User: How does a small protein grip a surface where greasy side chains lie among charged and polar ones, without burying a charge that has no partner? The target is a DNA-binding helix-turn-helix protein from Bdellovibrionota, and the binder is an 88-residue minibinder.

Target sequence: MQQLLTKTIVDNLADKLKCKKKVLSSYLGVTPTTLSMNIEKPFAEVKDNKFGKRLLSLLYVVDAIGKDLSLSPDVMRHILVMPKYRTKEGMFLDVVSAIHYGEFNDEFLVEVAKAALHSLREKFDRDNTPAKNSLYHQALDA

Starting binder: MASPREILERLSPEQRERVERYLEIMGIDLDDPEAQKAVNTALIFVIIAGALTAEEYLELGADPEFLADNVEDLPPELREEVRRVLRR

Folding the sequences together gives this model.
Amino acid sequence: MQQLLTKTIVDNLADKLKCKKKVLSSYLGVTPTTLSMNIEKPFAEVKDNKFGKRLLSLLYVVDAIGKDLSLSPDVMRHILVMPKYRTKEGMFLDVVSAIHYGEFNDEFLVEVAKAALHSLREKFDRDNTPAKNSLYHQALDA
Amino acid sequence: MASPREILERLSPEQRERVERYLEIMGIDLDDPEAQKAVNTALIFVIIAGALTAEEYLELGADPEFLADNVEDLPPELREEVRRVLRR
């Protein structure tokens, strides 16, 4: 069985997010040089270090939100940086900041992403509710 | 109103890192016609994260109407303070 390369995970993420590999270094909080050095290694060599753990967390979240086929790659990238999850301390977290902090399990990171998605859907609903005097409401009241 | 470059020059190192990360993630450079909107959006996210106040947003030369148009996207506890600052 062929060994899993780090490149395979990185390429999969870049494709799902429709972004350059340089953008992934920003998501992971590493330099482009660090990304380039790790991308050529078998994933088993990096999975337990900071880079590998962050890469897996990002993959987990992107796969989870990617199940929603209505989300464009641009919206997915936006969701990852929307600080909509409120902590008990009253601070607001986005997925990327939470990944960089490093104290959160992957299920919690998905909840952070869901808070951002929920916020976008509420905004969409507000912006697209017909006005009180719209033709739609006039027709309903006829 | 200050340009995207002028705003970035006025930010603290922490604030600048957050804004530059947003721009890079969204694929927007400072010469992009969308750069002003993207910087203003990133600054709103910095406000939500607690690393920038509405007064600082205005002092940076960011677009006050953009902040006003997006007040409803802020957490409820920040909205009245932002509205008060904008009325000045």

Reply: It has to match both shape and polarity across the target's helices, strands and loops. The structures and binding outcomes here are all computed, with no affinity measurements behind them.

User: The binder's R21, in helix 2, grazes the target's S26, V96, S97 and H100. What does R21K do?

Reply: It is predicted to impair binding. The variant has no reliable pose, so the cause is unclear, but positive charge alone apparently cannot stand in for arginine here.

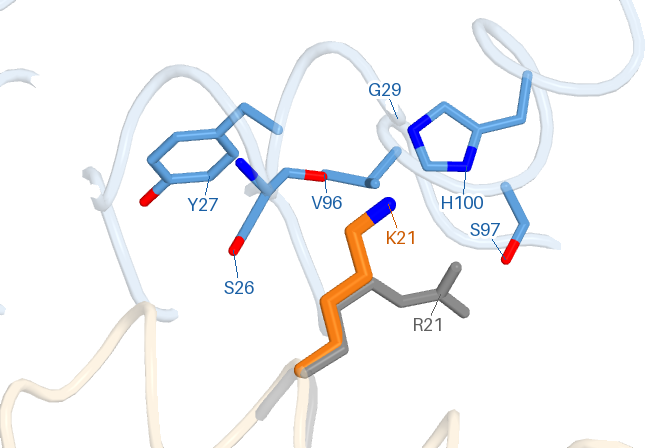
R21K laid onto the earlier design's pose near S26, V96, S97 and H100, with the old side chain gray, the new one orange and target residues blue. In every panel, a dashed line is a polar contact in that particular model; a bond that most other predictions lack is treated as absent in the text.

User: E77, in the binder's helix 6, forms a salt bridge with the target's R86. What about E77R?

Reply: The prediction is impaired binding, with no dependable pose. Reversing the charge probably turns attraction to R86 into repulsion.

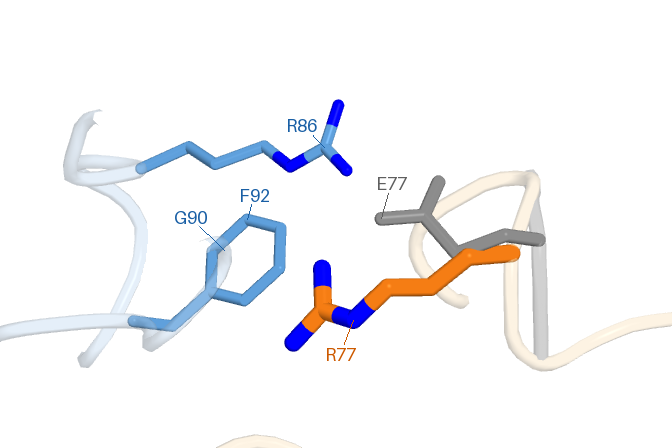
E77R laid onto the earlier design's pose near the target's R86, G90 and F92.

User: And R18K, in helix 2, where the arginine only brushes the target's S97?

Reply: Predicted binding stays about the same, so R18 remains. The pose is uncertain, but such a marginal contact may leave little to lose.

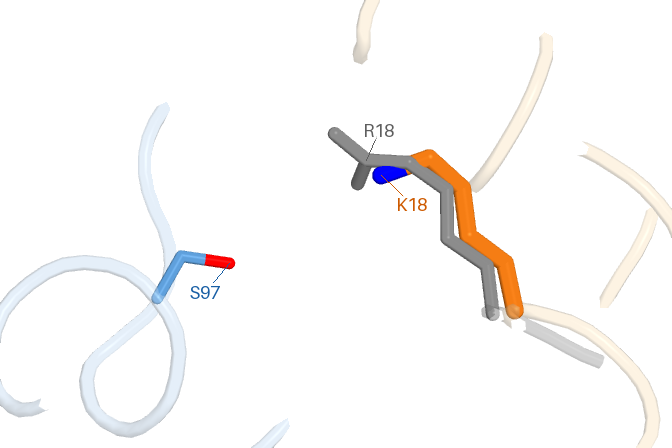
R18K beside the target's S97.

User: What if R21Y puts a ring where arginine skims the target's S26, V96, S97 and H100?

Reply: That is predicted to impair binding. No trustworthy pose emerges to explain it, though a rigid ring may be hard to accommodate. The starting binder is still the working design.

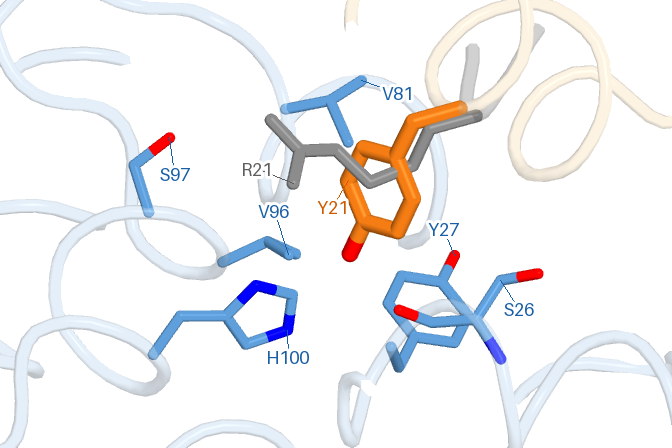
R21Y laid onto the earlier design's pose near the target's S26, V96, S97 and H100.

User: E24, also in helix 2, rests against the target's K22. How does E24I fare?

Reply: It is predicted to improve binding greatly, and this variant becomes the working design. I24 lies against the target's V23, while the binder's I25 gains contact with V96 and its F45 with V81. Removing a carboxylate near this nonpolar patch may help the binder settle, and could matter more than the isoleucine itself.

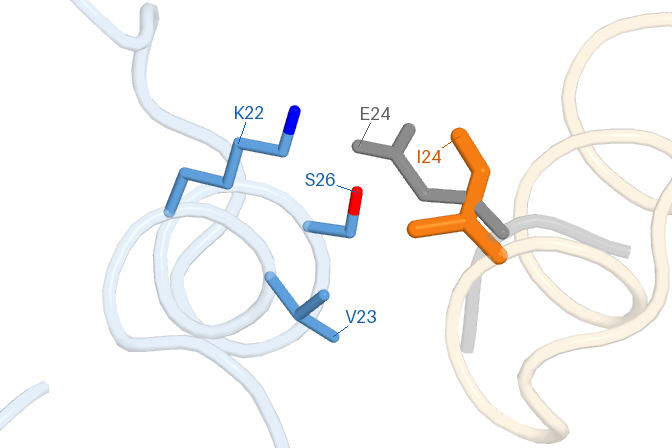
E24I with the target's K22, V23 and S26.

User: The binder's F45, in helix 3, sits against the target's H78, V81, M82 and P83. What follows from F45Y?

Reply: The mutation is predicted to improve binding and joins E24I in the working design. Y45 gives up V81 but keeps the other contacts and hydrogen-bonds to H78. The likely benefit is a polar partner for the histidine, with the ring still covering its nonpolar neighbors.

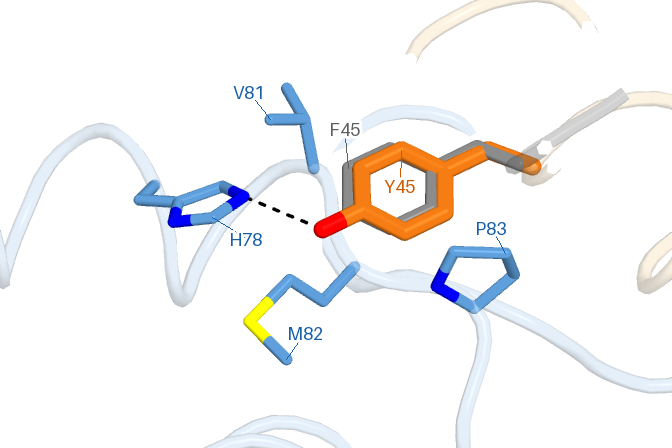
F45Y with the target's H78, V81, M82 and P83.

User: Y22, in the binder's helix 2, leans on the target's V81. What does Y22F do?

Reply: It is predicted to impair binding severely. F22 still touches V81, but the binder's R21, which in the working design hydrogen-bonds to the target's S97 and H100, loses both bonds and its packing on H100. The hydroxyl may help position this helix, although the local contacts do not show how.

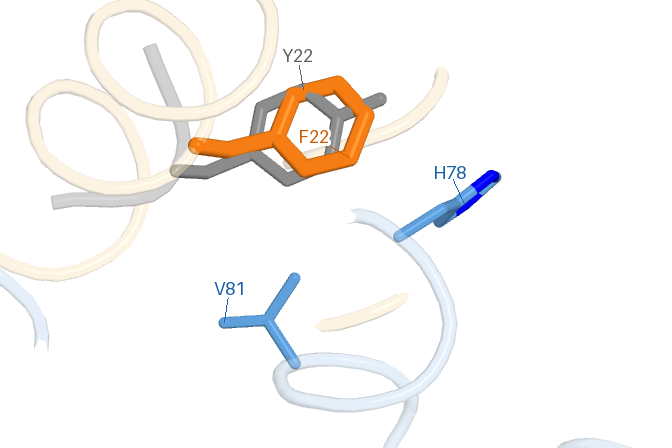
Y22F with the target's H78 and V81.

User: The binder's I25, in helix 2, nestles against the target's Y27, V81 and V96 and has a backbone hydrogen bond to R77. What about I25L?

Reply: Leucine is predicted to impair binding. It keeps the packing and adds S26, but its backbone bond moves to Y27. Elsewhere, the binder's N70 gains a hydrogen bond to the target's K123, while R21 loses H100 and I24 loses V23. The different branching probably nudges helix 2 out of place.

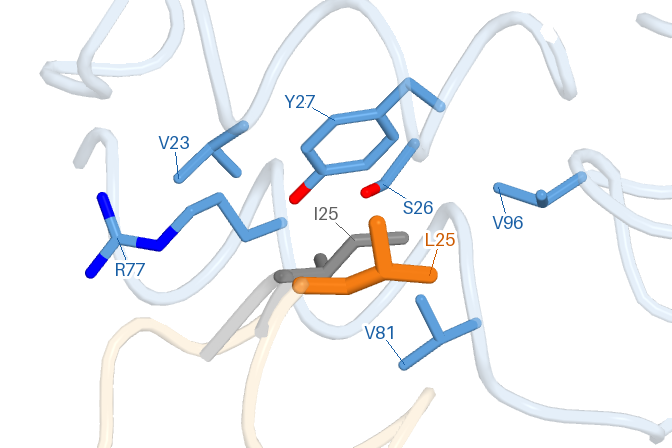
I25L with the target's V23, S26, Y27, R77, V81 and V96.

User: N70, in the binder's helix 5, hardly reaches the target's K123. Does N70Q change anything?

Reply: Binding is predicted to be essentially unchanged, and N70 stays. The longer amide finds no lasting partner, which suggests a peripheral position.

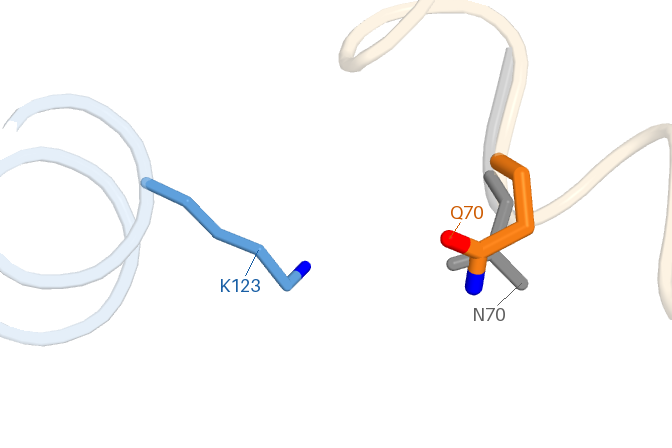
N70Q beside the target's K123.

User: What about I25F, replacing the isoleucine that contacts the target's Y27, V81, V96 and R77?

Reply: This is predicted to impair binding sharply. Like leucine, F25 adds S26 and shifts its backbone bond to Y27. The binder's E72 gains contact with the target's R126, but R21 loses its packing on V96 and its bonds to S97 and H100. The ring seems to fit only at its neighbor's expense.

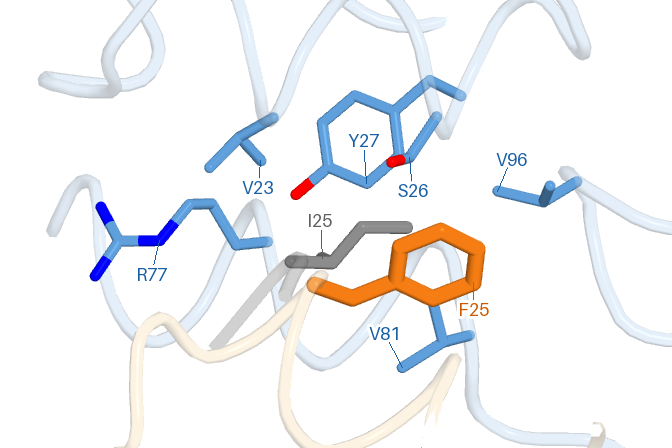
I25F with the target's V23, S26, Y27, R77, V81 and V96.

User: And I25K, at that same spot among Y27, V81 and V96?

Reply: Lysine is predicted to impair binding heavily. No credible pose results, but a positive charge would plausibly be costly in a nonpolar hollow near the target's R77.

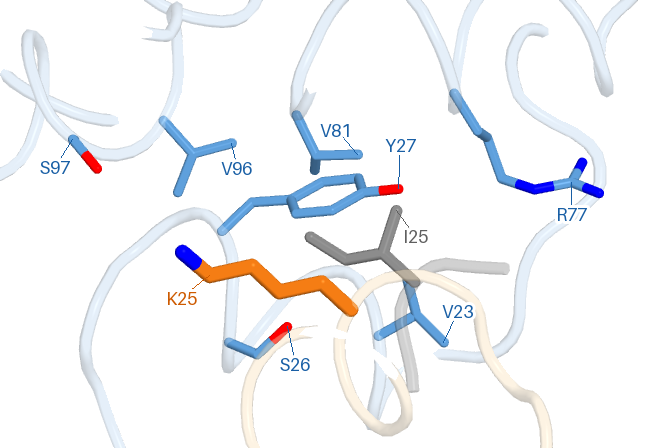
I25K with the target's V23, S26, Y27, R77, V81, V96 and S97.

User: The binder's P75 lies in a loop against the target's F92. How does P75L do?

Reply: It is predicted to impair binding markedly. L75 touches both F92 and R86 on the target, while the binder's I25 loses V96. Proline may hold the loop in a shape that serves the nearby acidic residues, something extra contact cannot replace.

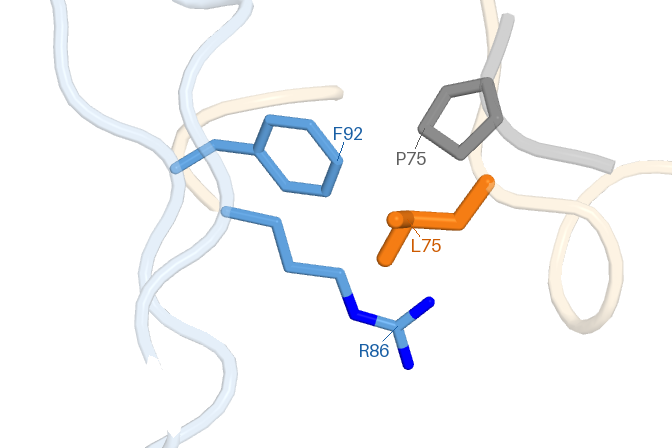
P75L with the target's R86 and F92.

User: I25V shortens the side chain that meets the target's Y27, V81 and V96. What happens?

Reply: Valine is predicted to impair binding. It keeps Y27, V81 and the backbone bond to R77, and now also rests on R77, but no longer reaches V96. It probably preserves the branching while underfilling the space, so I25 stays.

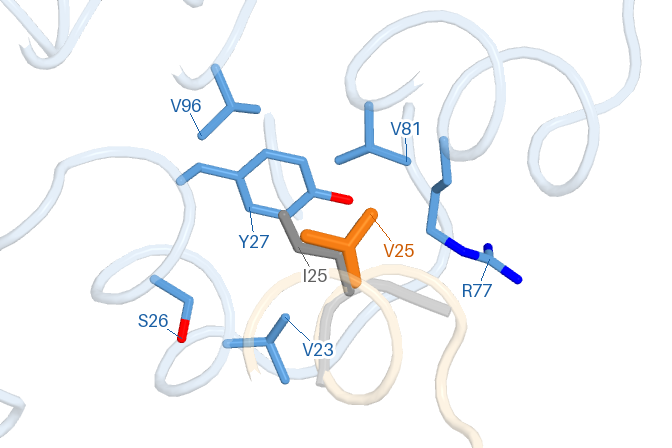
I25V with the target's V23, S26, Y27, R77, V81 and V96.

User: E72, in the binder's helix 5, makes glancing contact with the target's R126. What about E72S?

Reply: Little change in binding is predicted, and E72 is retained. Serine touches R126 and hydrogen-bonds to it, perhaps just trading a loose charge attraction for an exposed bond of similar worth.

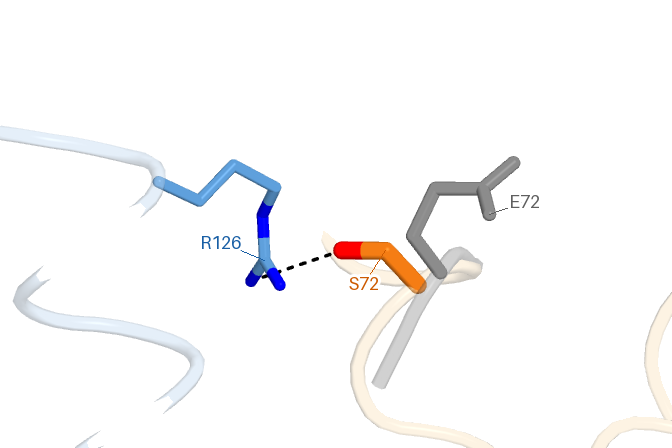
E72S beside the target's R126.

User: In the working design, R21 lies against the target's V96 and H100 and hydrogen-bonds to S97 and H100. What does R21L do?

Reply: Predicted binding holds roughly level, and R21 stays. L21 touches the target's S26 instead, the binder's N70 gains a bond to K123, and I25 loses V96. The new contacts may offset the losses, so arginine's bonds appear replaceable. Lysine and tyrosine are modelled on the starting binder, which limits comparison with them.

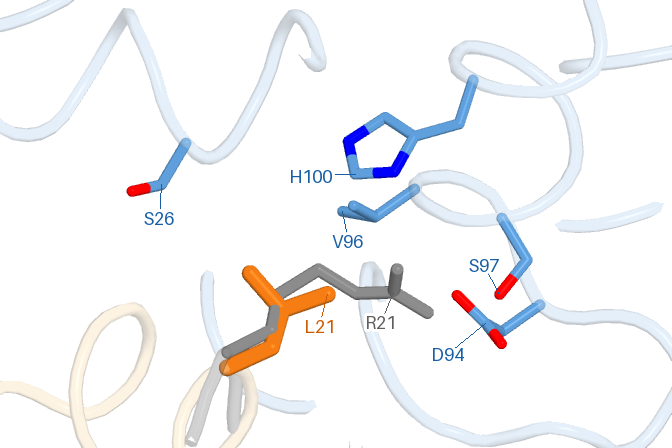
R21L with the target's S26, D94, V96, S97 and H100.

User: The binder's I48, in helix 3, presses on the target's P83 and F92. What about I48A?

Reply: Alanine is predicted to improve binding and enters the working design. A48 loses P83 but still touches F92 and forms a backbone-to-backbone hydrogen bond with it. The binder's D73 swaps its salt bridge from the target's R126 to K84, P75 gains M91, and I25 trades V96 for S26. Y45 stops packing on H78 but keeps its hydrogen bond. Less bulk probably lets the binder approach the target's strands more closely.

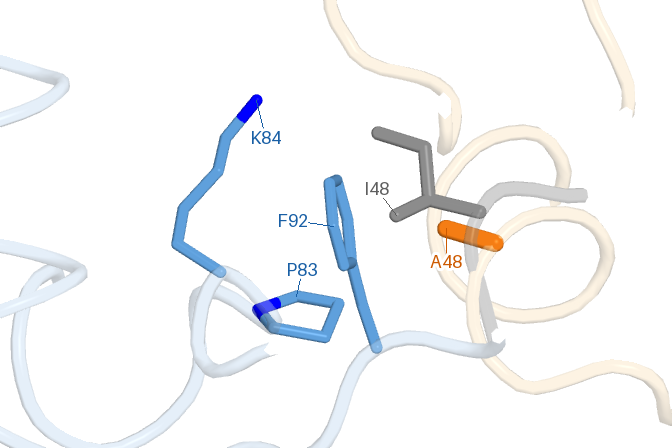
I48A with the target's P83, K84 and F92.

User: The binder's I24 rests on the target's V23. How does I24S fare?

Reply: It is predicted to leave binding much as it is, so I24 remains. Serine loses V23 and hydrogen-bonds to the target's S26. Two such different neutral residues performing alike suggests that the earlier gain owes much to removing glutamate.

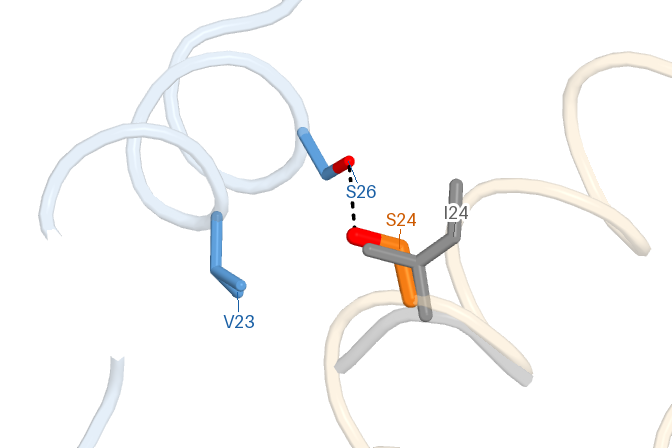
I24S with the target's V23 and S26.

User: I25 now contacts the target's S26, Y27 and V81, with its backbone bonded to R77. What does I25W do?

Reply: It is predicted to impair binding drastically. There is no convincing pose, and the indole is probably too large for this space.

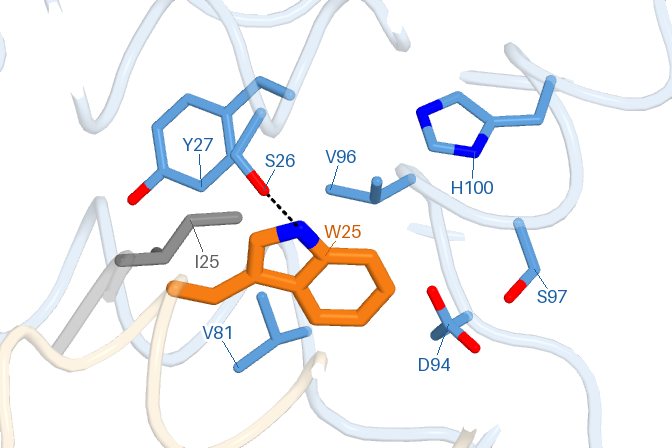
I25W with the target's S26, Y27, V81, D94, V96, S97 and H100.

User: Which design comes out best overall?

Reply: The one carrying E24I, F45Y and I48A. It is predicted to bind far better than the starting binder, and its interface is modelled with confidence.

Its sequence: MASPREILERLSPEQRERVERYLIIMGIDLDDPEAQKAVNTALIYVIAAGALTAEEYLELGADPEFLADNVEDLPPELREEVRRVLRR

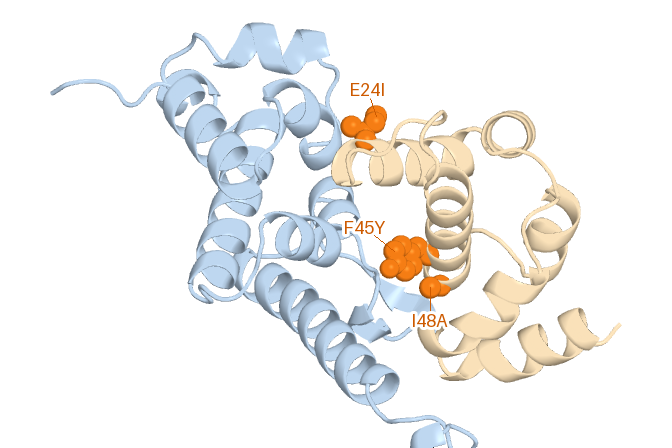
The whole final complex, with the target pale blue, the binder pale orange and the side chains that differ from the start shown as orange spheres.

User: So what does this target want from a binder?

Reply: Along the binder's helix 2, the predictions favor isoleucine at 25 against the target's Y27 and V81, over smaller, larger, differently branched or charged replacements. They favor tyrosine over phenylalanine at 22, and a neutral residue, isoleucine or serine, over glutamate at 24. Position 21 accepts arginine or leucine, while lysine and tyrosine fare worse in the starting binder. M26 also covers the target's R77, H78 and V81, though no variant tests it.

In helix 3, they favor tyrosine at 45 to hydrogen-bond with the target's H78, and a small alanine at 48 that allows backbone pairing with F92. By the target's strands, they favor proline at 75 against M91 and F92, and glutamate at 77 facing R86. The binder's D73 pairs with the target's K84 and its L78 touches M91, both untested. The mutations at binder positions 18, 70 and 72 make little predicted difference.

The things to avoid, on these predictions, are bulk at 25 or 48, charge at 25, a positive residue opposite the target's R86, and leucine in place of the loop proline.